Scientist: A lone cysteine sits in the site we are looking at, on a peptidyl-prolyl cis-trans isomerase from flowering plants (Mesangiospermae).

The target is: MPSSSSRSGAGGDKVKASHILIKHQESRRKFSWKDPEGRVISNTTKEAAVSQLKSIREDIVSGKAKFQDIAATHSHCSSAKRGGDLGSFGKGQMQKPFEEATFALKVGEISDIVETESGVHIILRTA

The starting minibinder, 84 residues long, is: MDERVERLIEEVFAFYAEGYDNLLRRLRRIARQVEKVVPEEDKEELMRELERVVEEARKEPSFDNIDAAIFILEQYLKEYRKRQ

How do they meet?

Colleague: Every structure and outcome here is computed, with no experimental confirmation. On the binder's fourth helix, Asp67 lies against that cysteine, Cys77, and hydrogen-bonds to target Ser78. Binder Phe63 occupies a pocket lined by target His19, Leu86, Met94, Phe98 and His121, while acidic binder residues pair with target Arg28 and Arg29.

Scientist: Does the first round, D21E in a binder loop, bring stronger binding?

Colleague: No, predicted binding weakens. Asp21 only grazes target Leu86 and Ser88, and the longer glutamate finds no steady partner. Backbone hydrogen bonds to target Gln93 and Ser88 disappear nearby, which may be the cost.

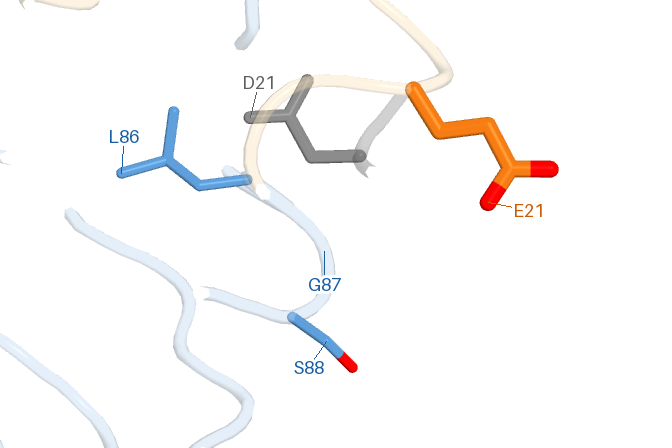
D21E beside target Leu86, Gly87 and Ser88, with the old side chain gray, the new one orange and target residues blue. In every panel, a dashed line is a polar contact in that particular model; the description keeps to bonds found in a majority of the models.

Scientist: Does the D21L variant hold on more tightly?

Colleague: Seemingly not; its modelled grip loosens. The hydrophobic leucine also lacks a partner, and the binder shifts, losing hydrogen bonds to target Ser88 and Asp85. The starting design remains the current lead.

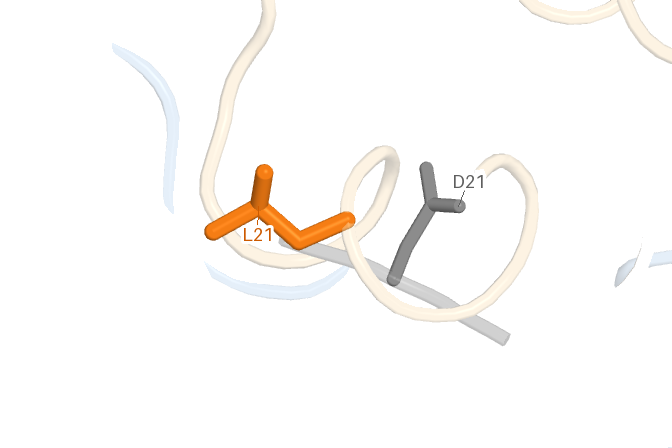
D21L with the old binder laid onto the new pose, and no target residue close enough to draw.

Scientist: Tell me whether R52E, in the third helix, gains or loses affinity.

Colleague: It gains a great deal of predicted affinity and becomes the current lead. Neither side chain steadily touches the target, so the charge reversal presumably acts indirectly, perhaps by suiting this arginine-rich site. Binder Phe13 now settles against target Cys77, Ser79 and Leu86, while binder Asn22 releases target Arg82 and Asp85.

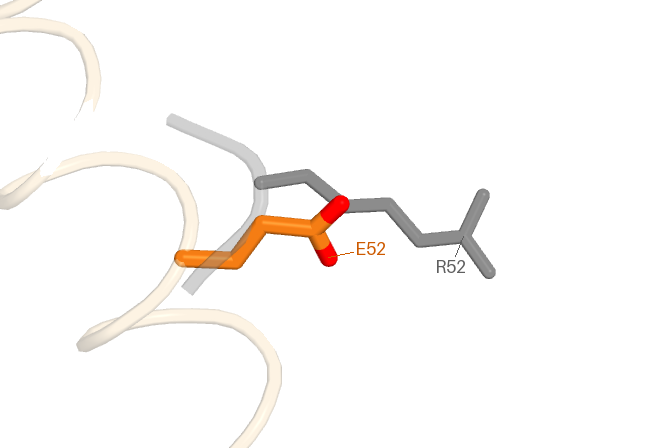
R52E, with no target residue close enough to draw.

Scientist: Would Y16W, in the first helix, compromise the hold?

Colleague: Yes, severely, the prediction says. Tyr16 rests against target Phe89, Gln93 and Met94, with a backbone hydrogen bond to Gln93. The bulkier tryptophan merely brushes Gln93, and the binder moves, undoing its new Phe13 contacts.

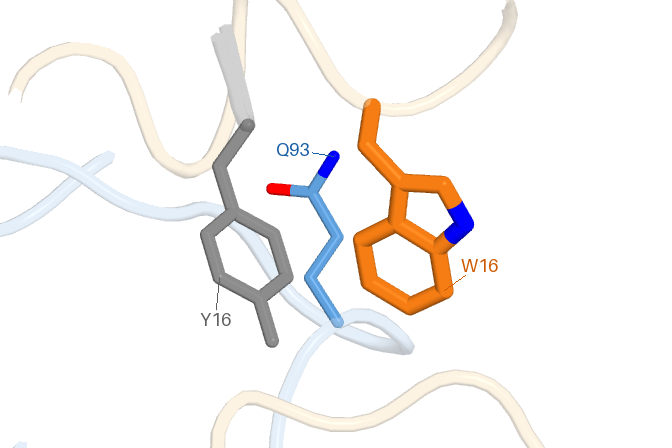
Y16W near target Gln93, with the old binder laid onto the new pose.

Scientist: What is your verdict on D21E now that R52E is present: help, hindrance or neither?

Colleague: A large predicted hindrance. Asp21 has no steady contact here, and glutamate only skims target Leu86, Gly87 and Ser88. The binder repositions, gaining a salt bridge from its Glu18 to target Lys14 but disrupting its Phe13 packing.

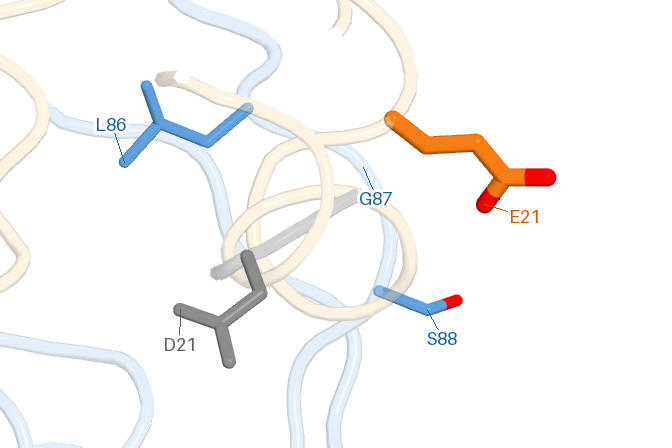
D21E near target Leu86, Gly87 and Ser88, with the old binder laid onto the new pose.

Scientist: Does E74Y, in the fourth helix, bind more strongly than the current lead?

Colleague: No, computed binding weakens sharply. Glu74 forms a salt bridge with target Lys81. Neutral tyrosine cannot replace that charge pairing and makes no lasting contact, which probably contributes.

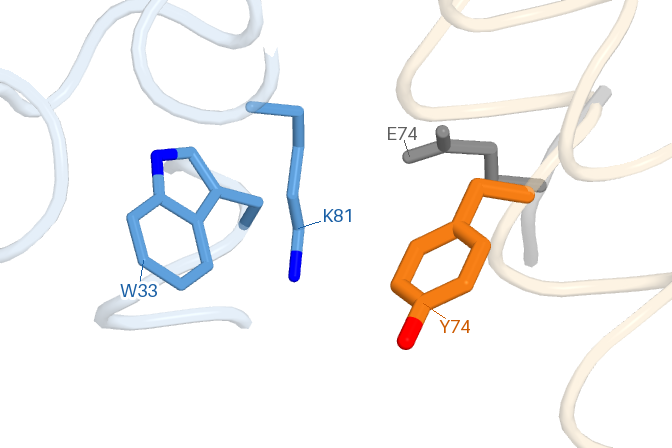
E74Y with target Trp33 and Lys81.

Scientist: Does F71L, on the same helix, grip more tightly?

Colleague: Seemingly not; the modelled grip is far looser. Phe71 covers target Phe31, Ser32 and Pro36. The smaller, branched leucine misses Pro36, and binder Phe13 slips toward target Ser78.

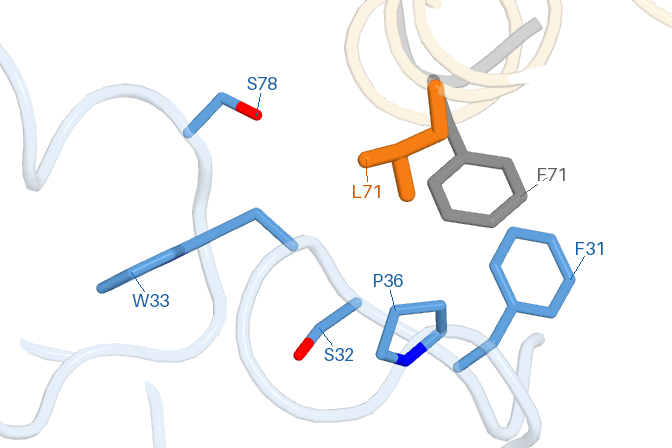
F71L with target Phe31, Ser32, Trp33, Pro36 and Ser78.

Scientist: Does Y16T gain or lose affinity?

Colleague: It loses heavily in predicted affinity. Threonine seems too short to span target Phe89, Gln93 and Met94 as tyrosine does, and keeps only a glancing touch on Gln93.

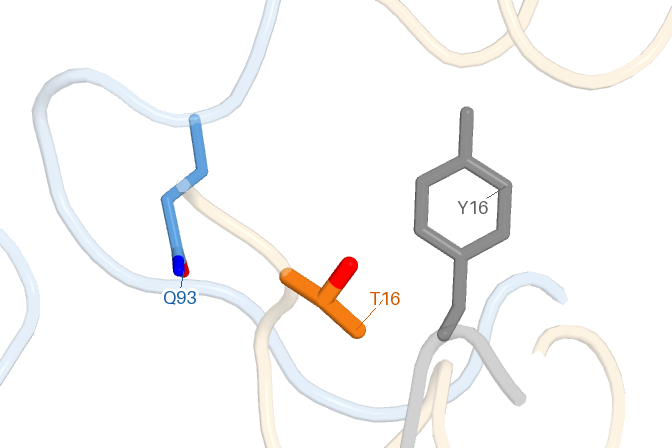
Y16T near target Gln93, with the old binder laid onto the new pose.

Scientist: Would the loop substitution Y20Q compromise the hold?

Colleague: Yes, it is expected to weaken greatly. Tyr20 leans on target Gln93, whereas glutamine hydrogen-bonds to that residue's backbone and touches target Met94. But the binder shifts and its Phe13 is dislodged, so the added bond apparently cannot pay for the rearrangement.

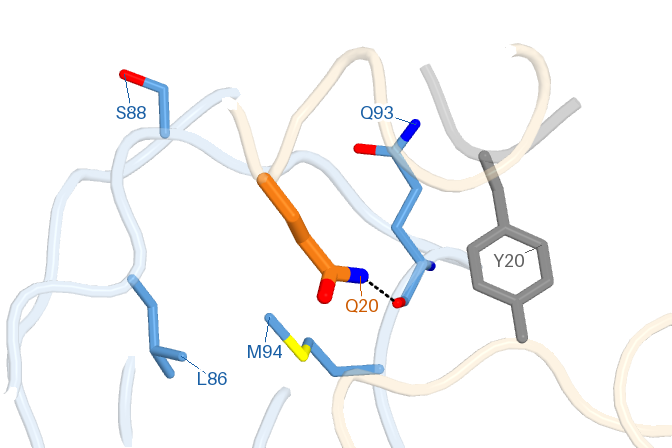
Y20Q with target Leu86, Ser88, Gln93 and Met94, the old binder laid onto the new pose.

Scientist: Is F71M a help, a hindrance or neither?

Colleague: Neither, really; predicted binding is about level, so the current lead keeps Phe71. Like leucine, methionine retains target Phe31 and Ser32 and misses Pro36, so losing Pro36 cannot alone explain leucine's result. Perhaps the flexible, unbranched chain adapts better.

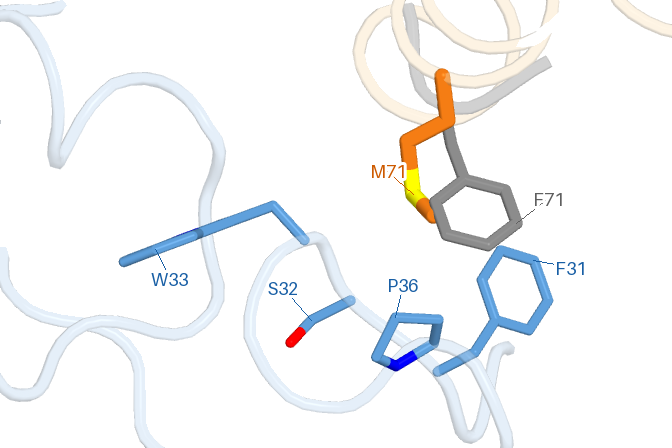
F71M with target Phe31, Ser32, Trp33 and Pro36.

Scientist: Does F71W bring stronger binding?

Colleague: No, predicted binding falls steeply. Of phenylalanine's partners, tryptophan keeps only target Phe31, and the binder changes position. The larger ring may simply fit this loop poorly.

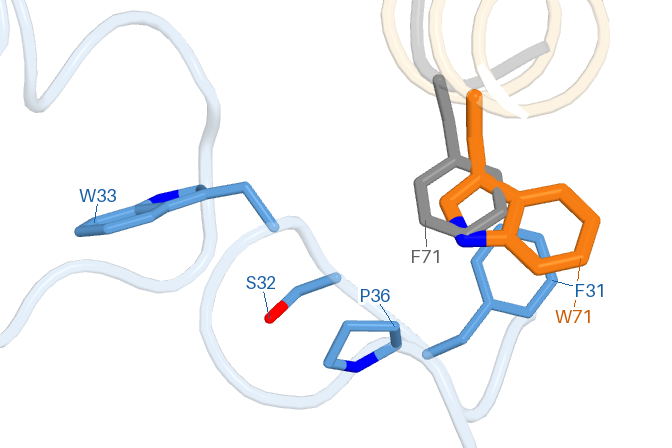
F71W with target Phe31, Ser32, Trp33 and Pro36.

Scientist: Does the D67A variant hold on more tightly?

Colleague: Seemingly not; its computed grip is far weaker, and the binder cannot be placed reliably. Asp67 sits against target Cys77 and hydrogen-bonds to both the backbone and side chain of target Ser78. Alanine's methyl group cannot make those bonds, which suggests they anchor the helix.

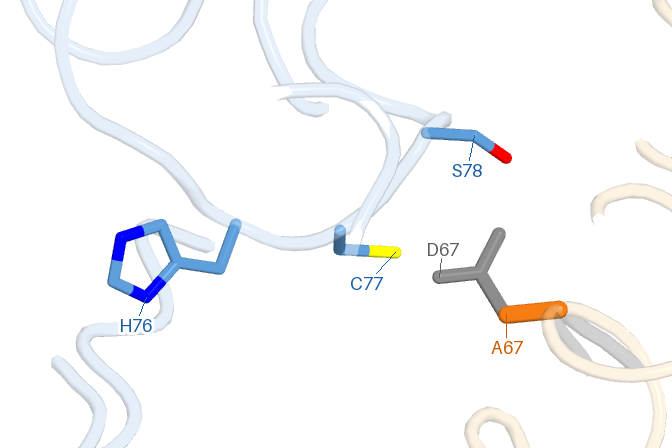
D67A laid onto the earlier design's pose, with target His76, Cys77 and Ser78.

Scientist: Tell me whether Y16F gains or loses affinity.

Colleague: Its predicted affinity drops a long way. Only the hydroxyl is removed, yet the ring leaves target Phe89 and Met94 and scarcely reaches Gln93. Tyr16's hydrogen bond involves backbone, so the contacts do not clearly explain why the hydroxyl matters.

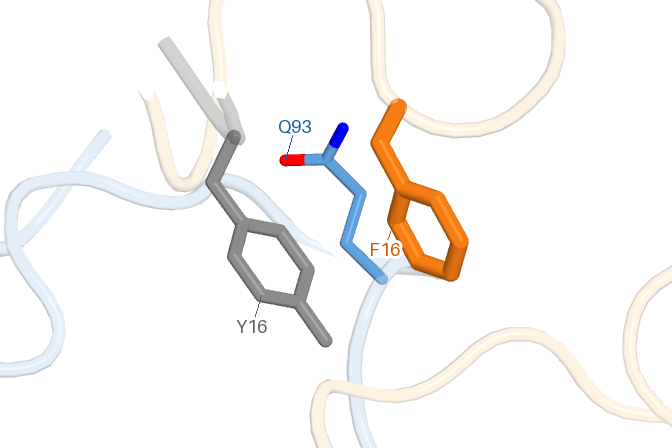
Y16F near target Gln93, with the old binder laid onto the new pose.

Scientist: Would D64E, in the fourth helix, compromise the hold?

Colleague: Unlikely; the modelled hold tightens greatly, and this substitution joins R52E in the current lead. Asp64 forms salt bridges with target Lys23 and Arg29 and hydrogen-bonds to target Ser118. Glutamate keeps the Ser118 bond, pairs with target Arg28 instead and adds a hydrogen bond to target Gln95, plausibly through its extra reach. Binder Tyr16 now bonds to target Ser78, and binder Phe13 moves to target Ser78 and Lys81. So Phe13's earlier contacts, lost in many weaker variants, appear dispensable.

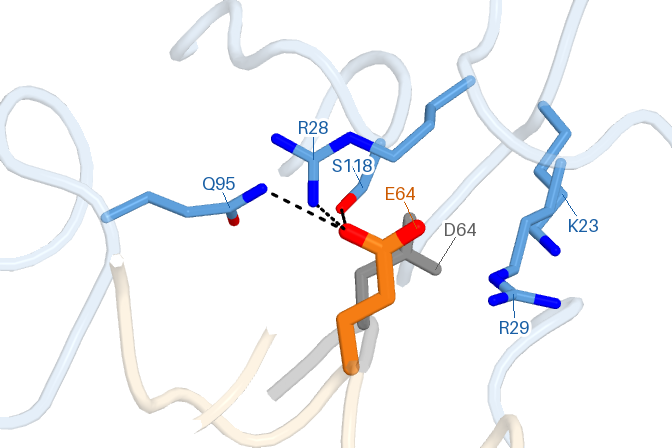
D64E with target Lys23, Arg28, Arg29, Gln95 and Ser118.

Scientist: What is your verdict on F63M?

Colleague: A major predicted hindrance. Methionine keeps the pocket's hydrophobic target residues, Leu86, Met94 and Phe98, but loses His19, Cys77, Ser118 and His121. A slender chain probably cannot fill the space as the flat ring does.

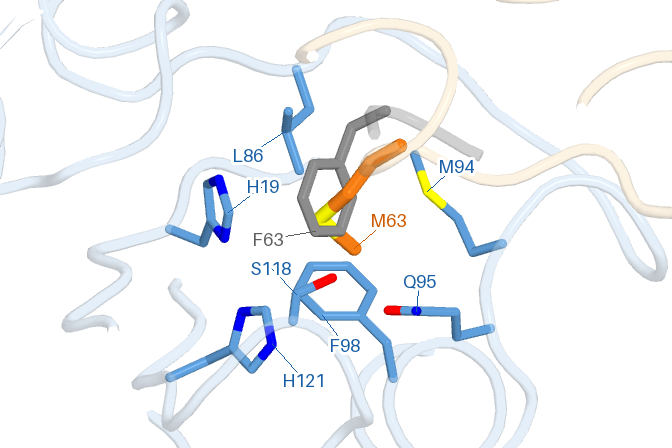
F63M with target His19, Leu86, Met94, Phe98, Ser118 and His121.

Scientist: Does F63L bind more strongly than the current lead?

Colleague: No, computed binding is much weaker. Leucine retains only target Cys77 and Leu86, and the binder shifts. Hydrophobicity alone seems insufficient for this pocket.

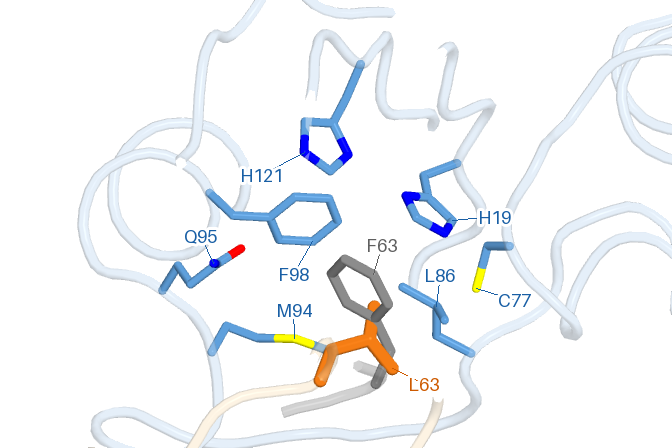
F63L with target His19, Cys77, Leu86, Met94, Phe98 and His121.

Scientist: Does F13N, in the first helix, grip more tightly?

Colleague: Seemingly not; the predicted grip loosens drastically, and no trustworthy bound arrangement emerges. Phe13 lies against target Ser78 and Lys81. Small, polar asparagine probably cannot supply the same packing surface.

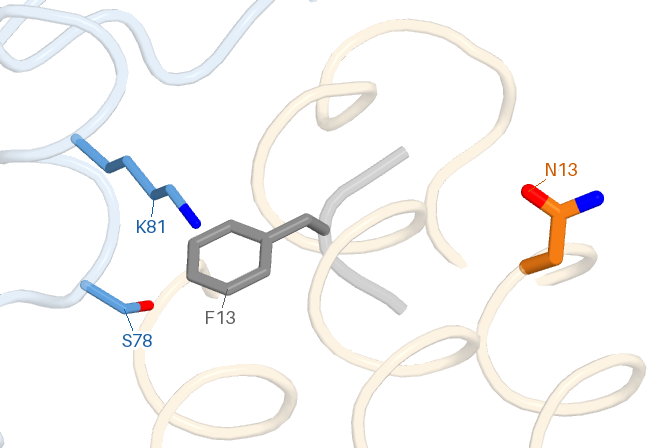
F13N laid onto the earlier design's pose, with target Ser78 and Lys81.

Scientist: Does S62V, in the loop before the fourth helix, gain or lose affinity?

Colleague: It loses a great deal, by prediction. Ser62 touches target Met94, and valine adds target Gln95, but the binder shifts and its Phe13 and Tyr16 leave target Ser78. Serine often caps the start of a helix, a role valine would fill poorly, though that is conjecture here.

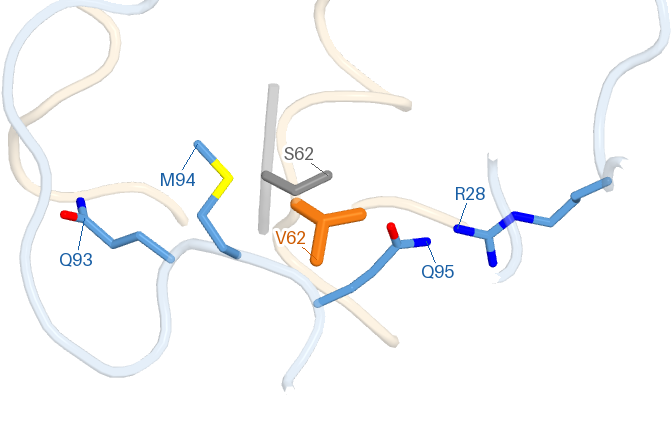
S62V with target Arg28, Gln93, Met94 and Gln95.

Scientist: Which design comes out best?

Colleague: The one carrying R52E and D64E, with a confidently modelled interface and far better predicted binding than the start.

Its sequence is: MDERVERLIEEVFAFYAEGYDNLLRRLRRIARQVEKVVPEEDKEELMRELEEVVEEARKEPSFENIDAAIFILEQYLKEYRKRQ

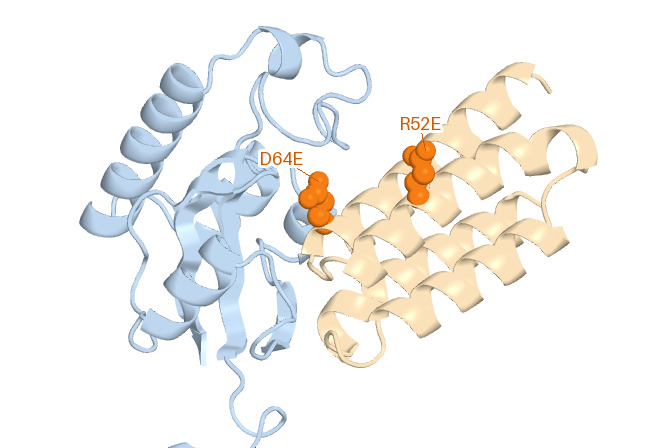
The whole final complex, with the target pale blue, the binder pale orange and the side chains that differ from the start as orange spheres.

Scientist: So what does this target want from a binder?

Colleague: The predictions favor a helix that puts Phe63 in the target's histidine-lined pocket and Asp67 against target Cys77 and Ser78. They prefer glutamate to aspartate at binder position 64, reaching target Arg28, Gln95 and Ser118. Binder position 71 accepts phenylalanine or methionine against target Phe31, but disfavors leucine and tryptophan. Acidic residues suit the site: binder Glu56 and Glu60 pair with the target's arginines, and glutamate is preferred to arginine at 52 and to tyrosine at 74, although neither position is in the final interface.

Elsewhere on the binder, they favor keeping the rings of Phe13, Tyr16 and Tyr20, along with Ser62 and the short Asp21, which ends up paired with target Lys14. Positions 16, 20, 21, 71 and 74 are varied only before D64E rearranges the contacts, so those preferences are less certain afterward. The predictions argue against trading the ring at 63 for an aliphatic chain, stripping the hydrogen bonds at 67, or accepting a new local contact without checking what the rest of the interface loses.